Engineer: This site on a UPF0231 family protein from Parashewanella mixes exposed hydrophobic side chains with an acidic loop. How does an antibody Fv satisfy both?
The target: MDFEFRHSTFDDSIHAFFSMEHHALGRWFTEELSQQPDTISKIELVIEELQSGKRHEWKLIGRTLSLELHRDQALIVDNSLGIDCEEDLQEDMNLYDSELTATCGLEDFEQALMSFKSFVKN
The starting Fv: VH: QVQLQQSDAELVKPGASVKISCKASGYDFTKYAQHWAKQKPEQGLEWIGYIFLRLGLTKYNEKFKGKATLTADKSSSTAYMQLNSLTSEDSAVYFCKRGRTTHWGQGTTLTVSS VL: DIQMTQSPASLSVSVGETVTITCRASENIFDNVAWYQQKQGKSPQLLVYAANKLADGVPSRFSGSGSGTQYSLKINSLQSEDFGSYYCQHGVFFELTFGGGTRLEIK

Predicted starting complex, target first:
């Protein structure tokens, strides 16, 4: 899983760029975590609890994208996913594509989170 | 046209098991989560869980772990819910639904009676 | 987990009255709320999604509102076909949580 963090030249906001199949992770870092960076320490604690078996899952509901963590993986889901009364306009669209969902291993997610933490401190 | 057709009503004795089916048509079965809900007479709806073949996920409301088992058959586009060790508390209408909002099956009435 | 507290549990009203049903979420759910109507012996039917968007074919006398943790369904000028049960629902991550329901009966 390839990723990079940058500051915008226009407003100094943080943008995350992930490989194509992980685009929703980039959206989550850019739109959700960068707006509430204090959340990083809570997520770090949750990851430790998942790895030790003290916790089996954890969820963070965001404004646009939500995160779910398990021992084995992280899942990002756009909050619009599964609202199927609008699907007539989306009949041929893959509602679960890389723009609306992403999964990765929990350790890969932890690596991205730690990299982001270092990026925002510097 | 999206349709969810559930299996017929069941009358069973305490201690038995039952398997309720939900056959989907009119869409790609693997691209949506298949949810199940329970409704006892004159009571509210309880979410049981979902199965989502595209992401390989099956999730349960903690209350229903050990009671319900969710499976699916991709080739027949059919979701299944098995309920074990039945008691009178399991007497309810059970719904399947596609996704979060709109497409519900017609319901399957389960009666557990001695 | 997110809890949805729906009130009132029941309401006895006359045709032509205005009704408001409320749901409170245990945390901010960012408008991820749907409202359903259920007639006895039938499946629930979607009225409102995304807190305030009216589903296709639903009469304009129904409306949803709210934000954060507080959400409401309003029925203006109640009709005889509007009696039945109403449920709020929260869902993200393919997880669904229902409110306890509101039974709307003829006075």
């Amino acid at each position: 899983m390839d990723f990079e963090f940058r500051h915008s030249t226009f407003d100094d906001s943080i943008h995350a760029f992930f490989s194509m199949e992980h685009h929703a992770l980039g959206r989550w870092f850019t739109e959700e975590l960068s707006q509430q960076p204090d959340t990083i320490s809570k997520i770090e604690l949750v990851i430790e609890e998942l790895q030790s078996g003290k916790r089996h899952e954890w969820k963070l509901i965001g404004r646009t994208l939500s995160l779910e963590l398990h021992r084995d993986q992280a899942l990002i889901v756009d909050n619009s996913l599964g609202i199927d009364c609008e699907e007539d306009l989306q009949e041929d669209m893959n509602l679960y594509d890389s723009e609306l969902t992403a999964t990765c291993g929990l350790e890969d997610f932890e690596q991205a989170l730690m990299s982001f933490k270092s990026f925002v401190k510097n | 046209q999206v349709q969810l057709q559930q299996s017929d009503a069941e009358l069973v004795k305490p201690g038995a098991s039952v398997k309720i089916s939900c056959k989907a048509s009119g869409y790609d079965f693997t691209k949506y989560a298949q949810h199940w809900a329970k409704q006892k007479p004159e009571q509210g709806l309880e979410w049981i869980g979902y199965i989502f073949l595209r992401l390989g996920l099956t999730k349960y409301n903690e209350k229903f772990k050990g009671k319900a088992t969710l499976t699916a058959d991709k080739s027949s586009s059919t979701a299944y819910m098995q309920l074990n060790s039945l008691t009178s508390e399991d007497s309810a209408v059970y719904f399947c639904k596609r996704g979060r909002t709109t497409h519900w099956g017609q319901g399957t009435t389960l009666t557990v009676s001695s | 987990d997110i809890q949805m507290t729906q009130s009132p549990a029941s309401l006895s009203v006359s045709v032509g009255e205005t009704v408001t049903i409320t749901c409170r979420a245990s945390e901010n759910i960012f408008d991820n709320v749907a409202w359903y109507q259920q007639k006895q012996g039938k499946s629930p039917q979607l009225l409102v999604y995304a807190a305030n968007k009216l589903a296709d074919g639903v009469p304009s006398r129904f409306s949803g509102s709210g934000s954060g943790t507080q959400y409401s369904l309003k029925i203006n000028s109640l009709q005889s076909e509007d009696f039945g049960s109403y449920y709020c629902q929260h869902g993200v991550f393919f997880e669904l949580t229902f409110g306890g329901g509101t039974r709307l009966e003829i006075k």

Analyst: Every structure and outcome here is a computed prediction about the interface, not a measurement. Numbering is sequential along each chain. HC and LC mark the binder's heavy and light chains; unmarked residues are the target's. Each candidate faces the template, the best design so far.

Engineer: Take HC p.Lys31Ile/p.Lys59Tyr. HC Lys31 has no stable contact; HC Lys59 salt-bridges Glu57 and Glu68. Would this mature affinity?

Analyst: No, it erodes predicted affinity. HC Ile31 reaches Leu95 and Tyr96, and HC Tyr59 meets Glu57 and target Lys59, but both salt bridges go and CDR-H3 loses bonds. Those losses probably outweigh the gains.

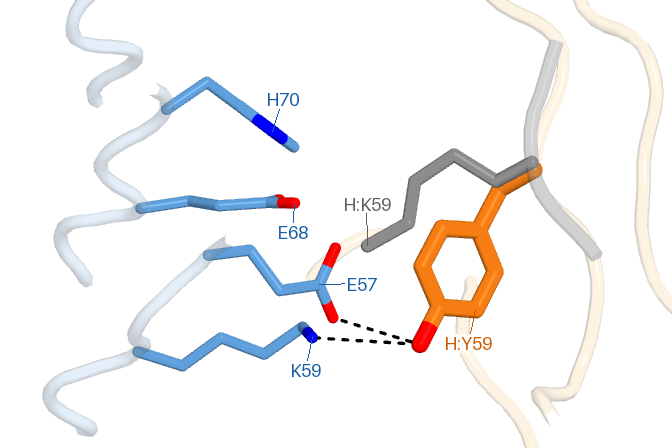
HC p.Lys59Tyr near target Glu57, Lys59 and Glu68, with the old side chain gray, the new orange and target residues blue. In every panel, a dashed line is a polar contact in that particular model; only those that persist from model to model count as bonds in the text.

Engineer: In HC p.Arg100Ser/p.Thr102Ile with LC p.Val92Asp, the arginine hydrogen-bonds the backbone of Asn79, Leu81 and Gly82, the threonine bonds Asp84, and the valine touches Ile61. Better affinity?

Analyst: No, far poorer predicted affinity, with no reliable placement. Removing loop hydrogen bonds or putting charge against Ile61 could each be responsible.

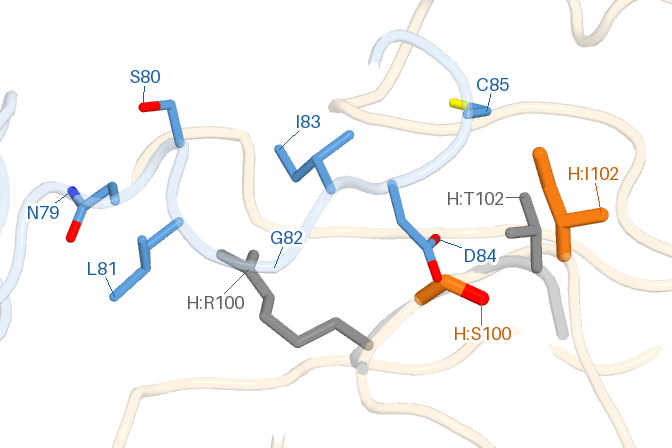
HC p.Arg100Ser/p.Thr102Ile overlaid on the earlier pose, beside target Asn79 through Cys85.

Engineer: Would HC p.Leu57Gln/p.Gly99Tyr/p.Arg100Thr beat the template? The leucine grazes Gln73 and Leu75, the glycine grazes Gly82 and Asp84, and the arginine holds that backbone.

Analyst: Probably not; it is predicted to fall far short, and its pose is uncertain. Lost arginine bonds or crowding by tyrosine might explain it.

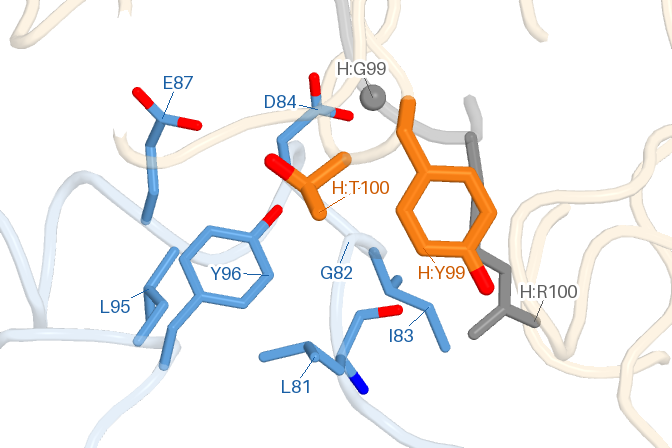
HC p.Gly99Tyr/p.Arg100Thr overlaid on the earlier pose, near target Leu81, Gly82 and Asp84.

Engineer: Is LC p.Tyr49Ile/p.Phe93Tyr affinity-maturing? The framework tyrosine contacts Ile83, Cys85 and Glu86; the CDR-L3 phenylalanine lies across target Lys59, Ser66, Leu67, Glu68 and Val77.

Analyst: No, predicted affinity drops sharply, and no dependable pose emerges. Isoleucine cannot keep tyrosine's hydrogen bond to Glu86, and the hydroxyl at LC 93 may be awkward to bury.

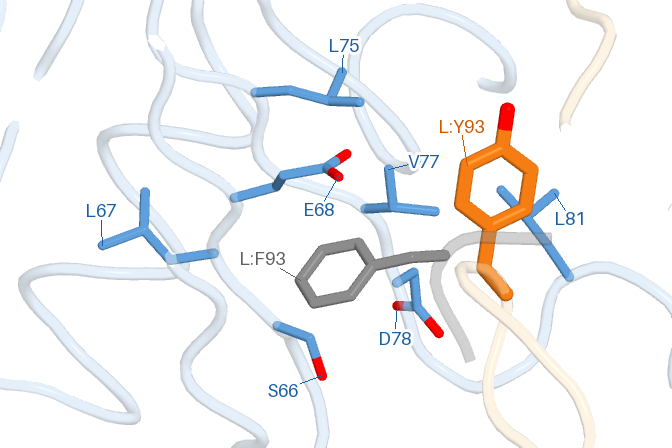
LC p.Phe93Tyr near target Ser66, Leu67, Glu68 and Val77.

Engineer: Does HC p.Leu57Ser/p.Thr102Lys improve affinity? The leucine only brushes Gln73 and Leu75; the threonine bonds Asp84 and touches Cys85.

Analyst: No, modelled affinity is poorer. The serine makes no lasting contact, and the lysine keeps Cys85 but loses the Asp84 bonds. Positive charge near acids apparently needs suitable geometry too.

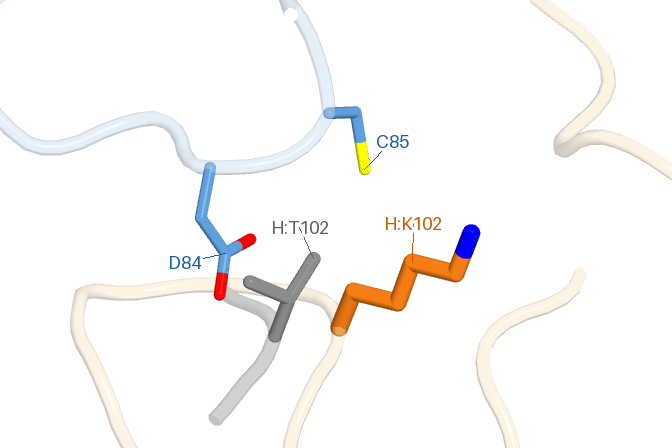
HC p.Thr102Lys beside target Asp84 and Cys85.

Engineer: HC Thr101 hydrogen-bonds Asp84. If built, would HC p.Thr101Arg outbind the template?

Analyst: Probably not; the prediction falls short. Arginine settles against Ile83 without pairing with Asp84, while HC Thr102 and LC Leu46 lose Cys85. Its length probably disturbs the fit.

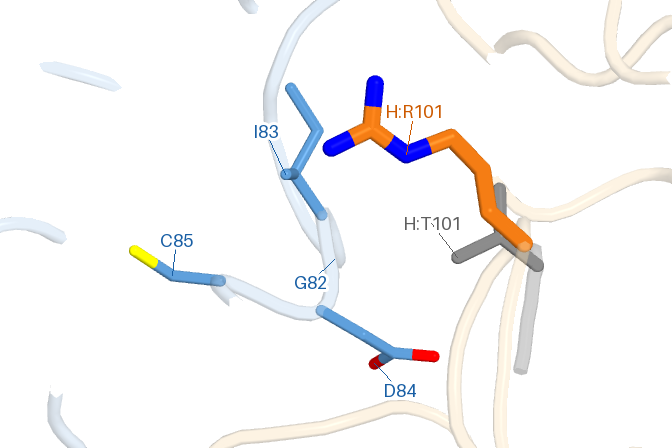
HC p.Thr101Arg beside target Gly82 through Cys85.

Engineer: LC Val92 rests on Ile61. Would LC p.Val92Met mature affinity?

Analyst: No, this change alone severely erodes predicted affinity and leaves the pose unresolved. A long, unbranched side chain may fit badly, but no contacts confirm that.

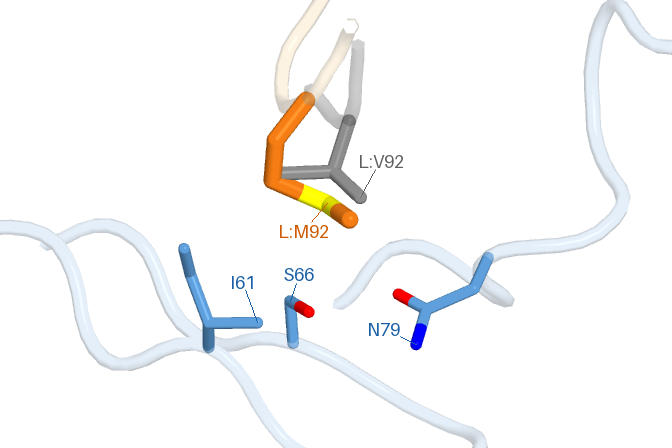
LC p.Val92Met near target Ile61, Ser66 and Asn79.

Engineer: Does HC p.Ala33Val with LC p.Asn32Tyr give better affinity? The alanine has no consistent contact; the asparagine touches Asn79.

Analyst: Yes, better predicted affinity, so this becomes the template. LC Tyr32 spans Asn79, Ser80 and Ile83, while HC Val33 still makes no steady contact. The pose shifts, and HC Lys97 replaces HC Arg98 as Asp84's salt-bridge partner. The ring's broader packing plausibly helps, though valine could act indirectly.

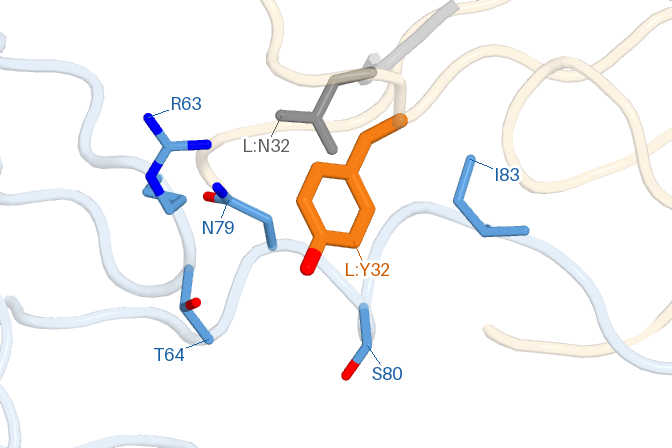
LC p.Asn32Tyr near target Asn79, Ser80 and Ile83.

Engineer: HC Gly99 now lacks a stable contact. Would HC p.Gly99Thr beat the template?

Analyst: Most likely, yes; the predicted gain carries forward. Threonine only skims Leu81, Asp84 and Asp97, so contacts explain little. Replacing glycine may stiffen CDR-H3.

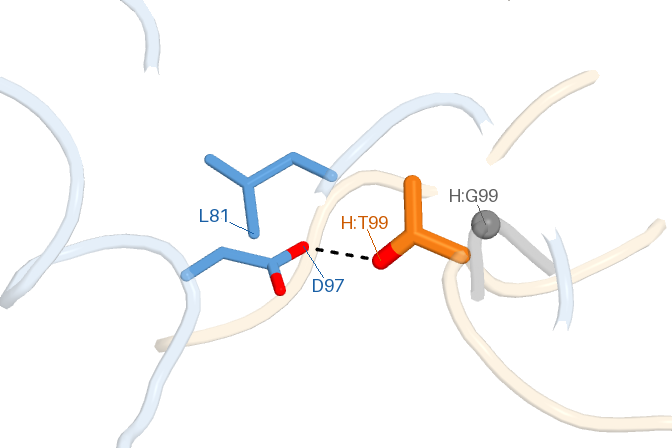
HC p.Gly99Thr near target Leu81 and Asp97.

Engineer: Is HC p.Thr101Ser/p.Thr102Ala with LC p.Phe93Leu affinity-maturing? Both threonines now just graze the acidic loop; the phenylalanine contacts target Lys59, Leu60, Ile61, Ser66 and Glu68.

Analyst: Yes, it matures predicted affinity, and all three changes stay. HC Ser101 remains peripheral, HC Ala102 bonds backbone to backbone with Cys85, and LC Leu93 trades Leu60 for Leu67 and Val77. Smaller side chains may seat more closely, though the credit cannot be divided.

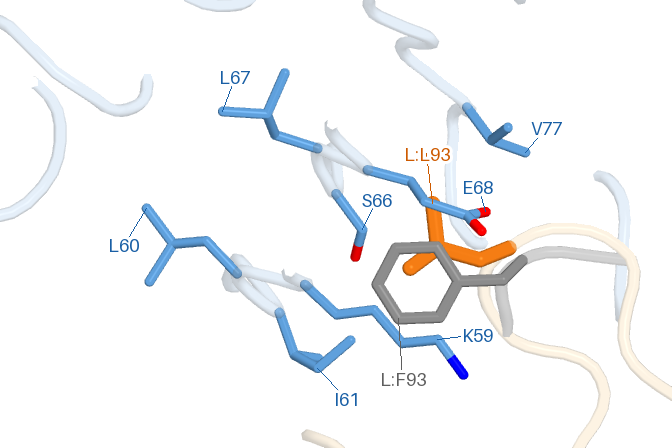
LC p.Phe93Leu among target Lys59, Ile61, Leu67 and Val77.

Engineer: Does HC p.Lys31Phe/p.Leu55Ser/p.Arg100Val raise affinity? The lysine has no steady partner, the leucine covers target Thr101 and Thr103, and the arginine touches Leu81 and bonds Asp84 through its backbone.

Analyst: No, computed affinity is poorer. Phenylalanine finds Tyr96, and valine keeps those loop contacts while adding Cys85 and Asp88. But serine loses both threonines and HC Phe52 leaves target Thr101, so lost CDR-H2 packing is the likelier cost.

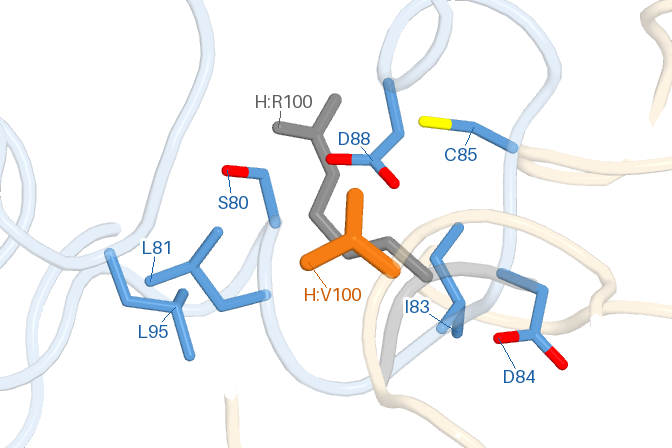
HC p.Arg100Val near target Leu81, Asp84, Cys85 and Asp88.

Engineer: Would HC p.Tyr27Gln with LC p.Leu93Trp outdo the template? The tyrosine has no regular contact; the leucine spans the strands from target Lys59 to Val77.

Analyst: Probably not; it is expected to fall far short. Glutamine brushes Leu89. Tryptophan hydrogen-bonds Ser66 but gives up Leu67, Glu68 and Val77, suggesting it is too bulky to seat there.

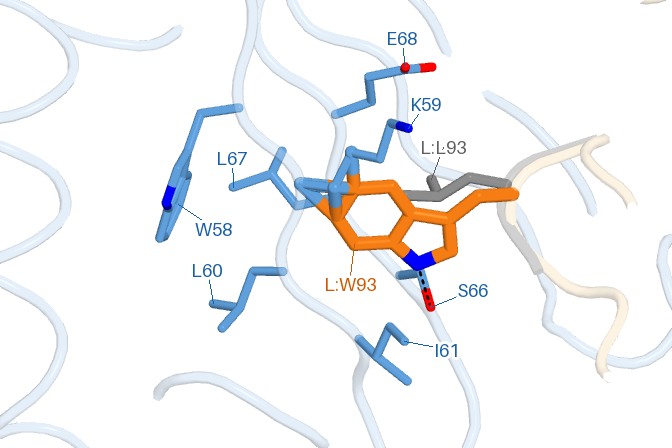
LC p.Leu93Trp near target Lys59, Ile61, Ser66 and Glu68.

Engineer: Would HC p.Arg54Lys with LC p.Leu93Arg mature affinity? The arginine grazes Asp97 and target Thr101; the leucine occupies that same strand patch.

Analyst: No, predicted affinity erodes heavily. HC Lys54 gains a salt bridge to Asp97, yet LC Arg93 also loses Leu67, Glu68 and Val77, and CDR-H2 packing recedes. A long, charged side chain probably suits that patch poorly.

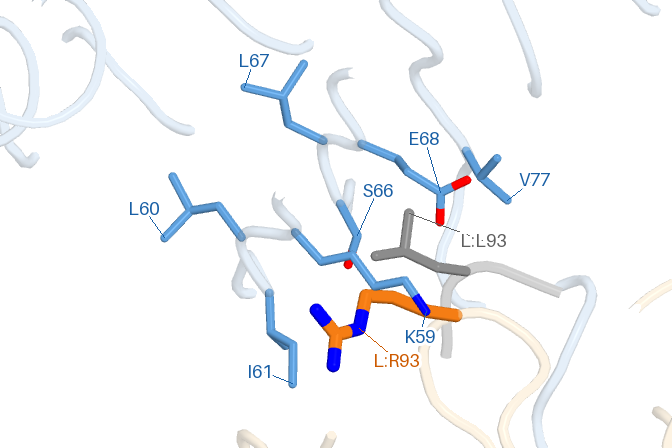
LC p.Leu93Arg near target Lys59, Ser66, Glu68 and Val77.

Engineer: Does LC p.Gly91Ser/p.Val92Ile give better affinity? The glycine skims Gly82; the valine sits against Ile61.

Analyst: No, predicted affinity is about equal, so the template stands. Serine contacts Gly82 and isoleucine adds Asn79, but LC Leu93 loses Ile61, perhaps cancelling the gains.

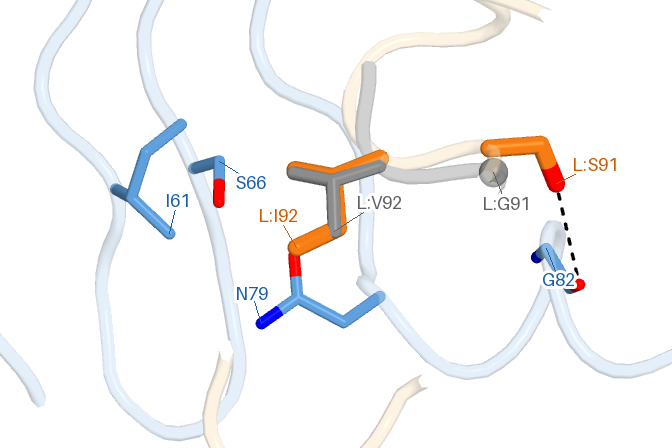
LC p.Gly91Ser/p.Val92Ile near target Ile61, Asn79 and Gly82.

Engineer: LC Tyr49 touches Ile83, and LC Val92 touches Ile61. Would LC p.Tyr49Arg/p.Val92Leu beat the template?

Analyst: Most likely, yes; the prediction improves and both changes stay. Arginine keeps Ile83 without forming a salt bridge, leucine bridges Ile61 and Asn79, and HC Arg100 gains a backbone bond to Cys85. Leucine may add reach without displacing its neighbor, while arginine may complement the loop's negative charge.

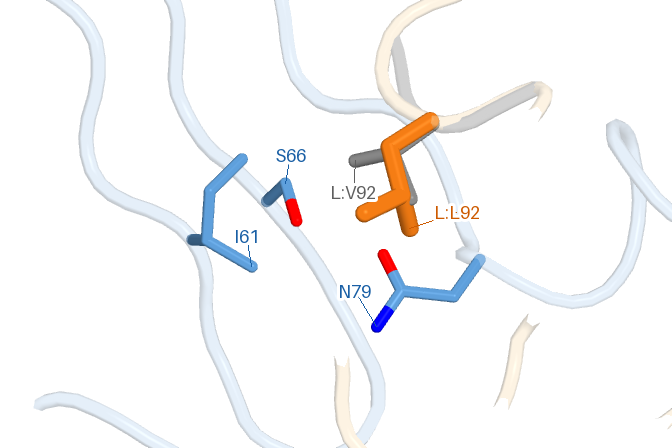
LC p.Val92Leu near target Ile61, Ser66 and Asn79.

Engineer: Which design is best overall?

Analyst: That last candidate, predicted to bind far better than the start, with a confidently modelled interface. It carries HC p.Ala33Val/p.Gly99Thr/p.Thr101Ser/p.Thr102Ala and LC p.Asn32Tyr/p.Tyr49Arg/p.Val92Leu/p.Phe93Leu.
Its sequence: VH: QVQLQQSDAELVKPGASVKISCKASGYDFTKYVQHWAKQKPEQGLEWIGYIFLRLGLTKYNEKFKGKATLTADKSSSTAYMQLNSLTSEDSAVYFCKRTRSAHWGQGTTLTVSS VL: DIQMTQSPASLSVSVGETVTITCRASENIFDYVAWYQQKQGKSPQLLVRAANKLADGVPSRFSGSGSGTQYSLKINSLQSEDFGSYYCQHGLLFELTFGGGTRLEIK

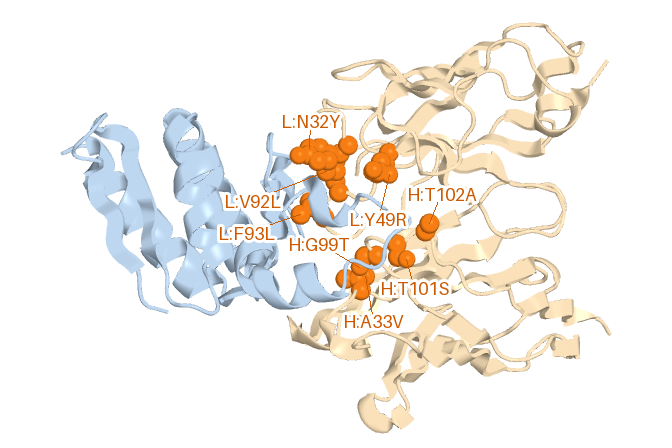
The final complex, with the target pale blue, the binder pale orange and side chains differing from the start as orange spheres.

Engineer: What does this target want?

Analyst: The predictions favor leucines at LC 92 and 93 against the Ile61 and Val77 patch, tyrosine at LC 32 over Asn79 and Ile83, and hydrophobic CDR-H2 residues on Leu75, Thr101 and Thr103. The acidic loop suits threonine at HC 99, small residues at HC 101 and 102, and backbone bonds from HC Arg100 and HC Ala102. Charge belongs where it pairs: HC Lys97 with Asp84, HC Lys59 with Glu57 and Glu68, and HC Arg54 with Asp97.

The predictions argue against methionine at LC 92 and arginine at HC 101. Less certainly, since other changes accompanied them, they disfavor tyrosine, tryptophan or arginine at LC 93, aspartate at LC 92, and polar replacements for the CDR-H2 leucines.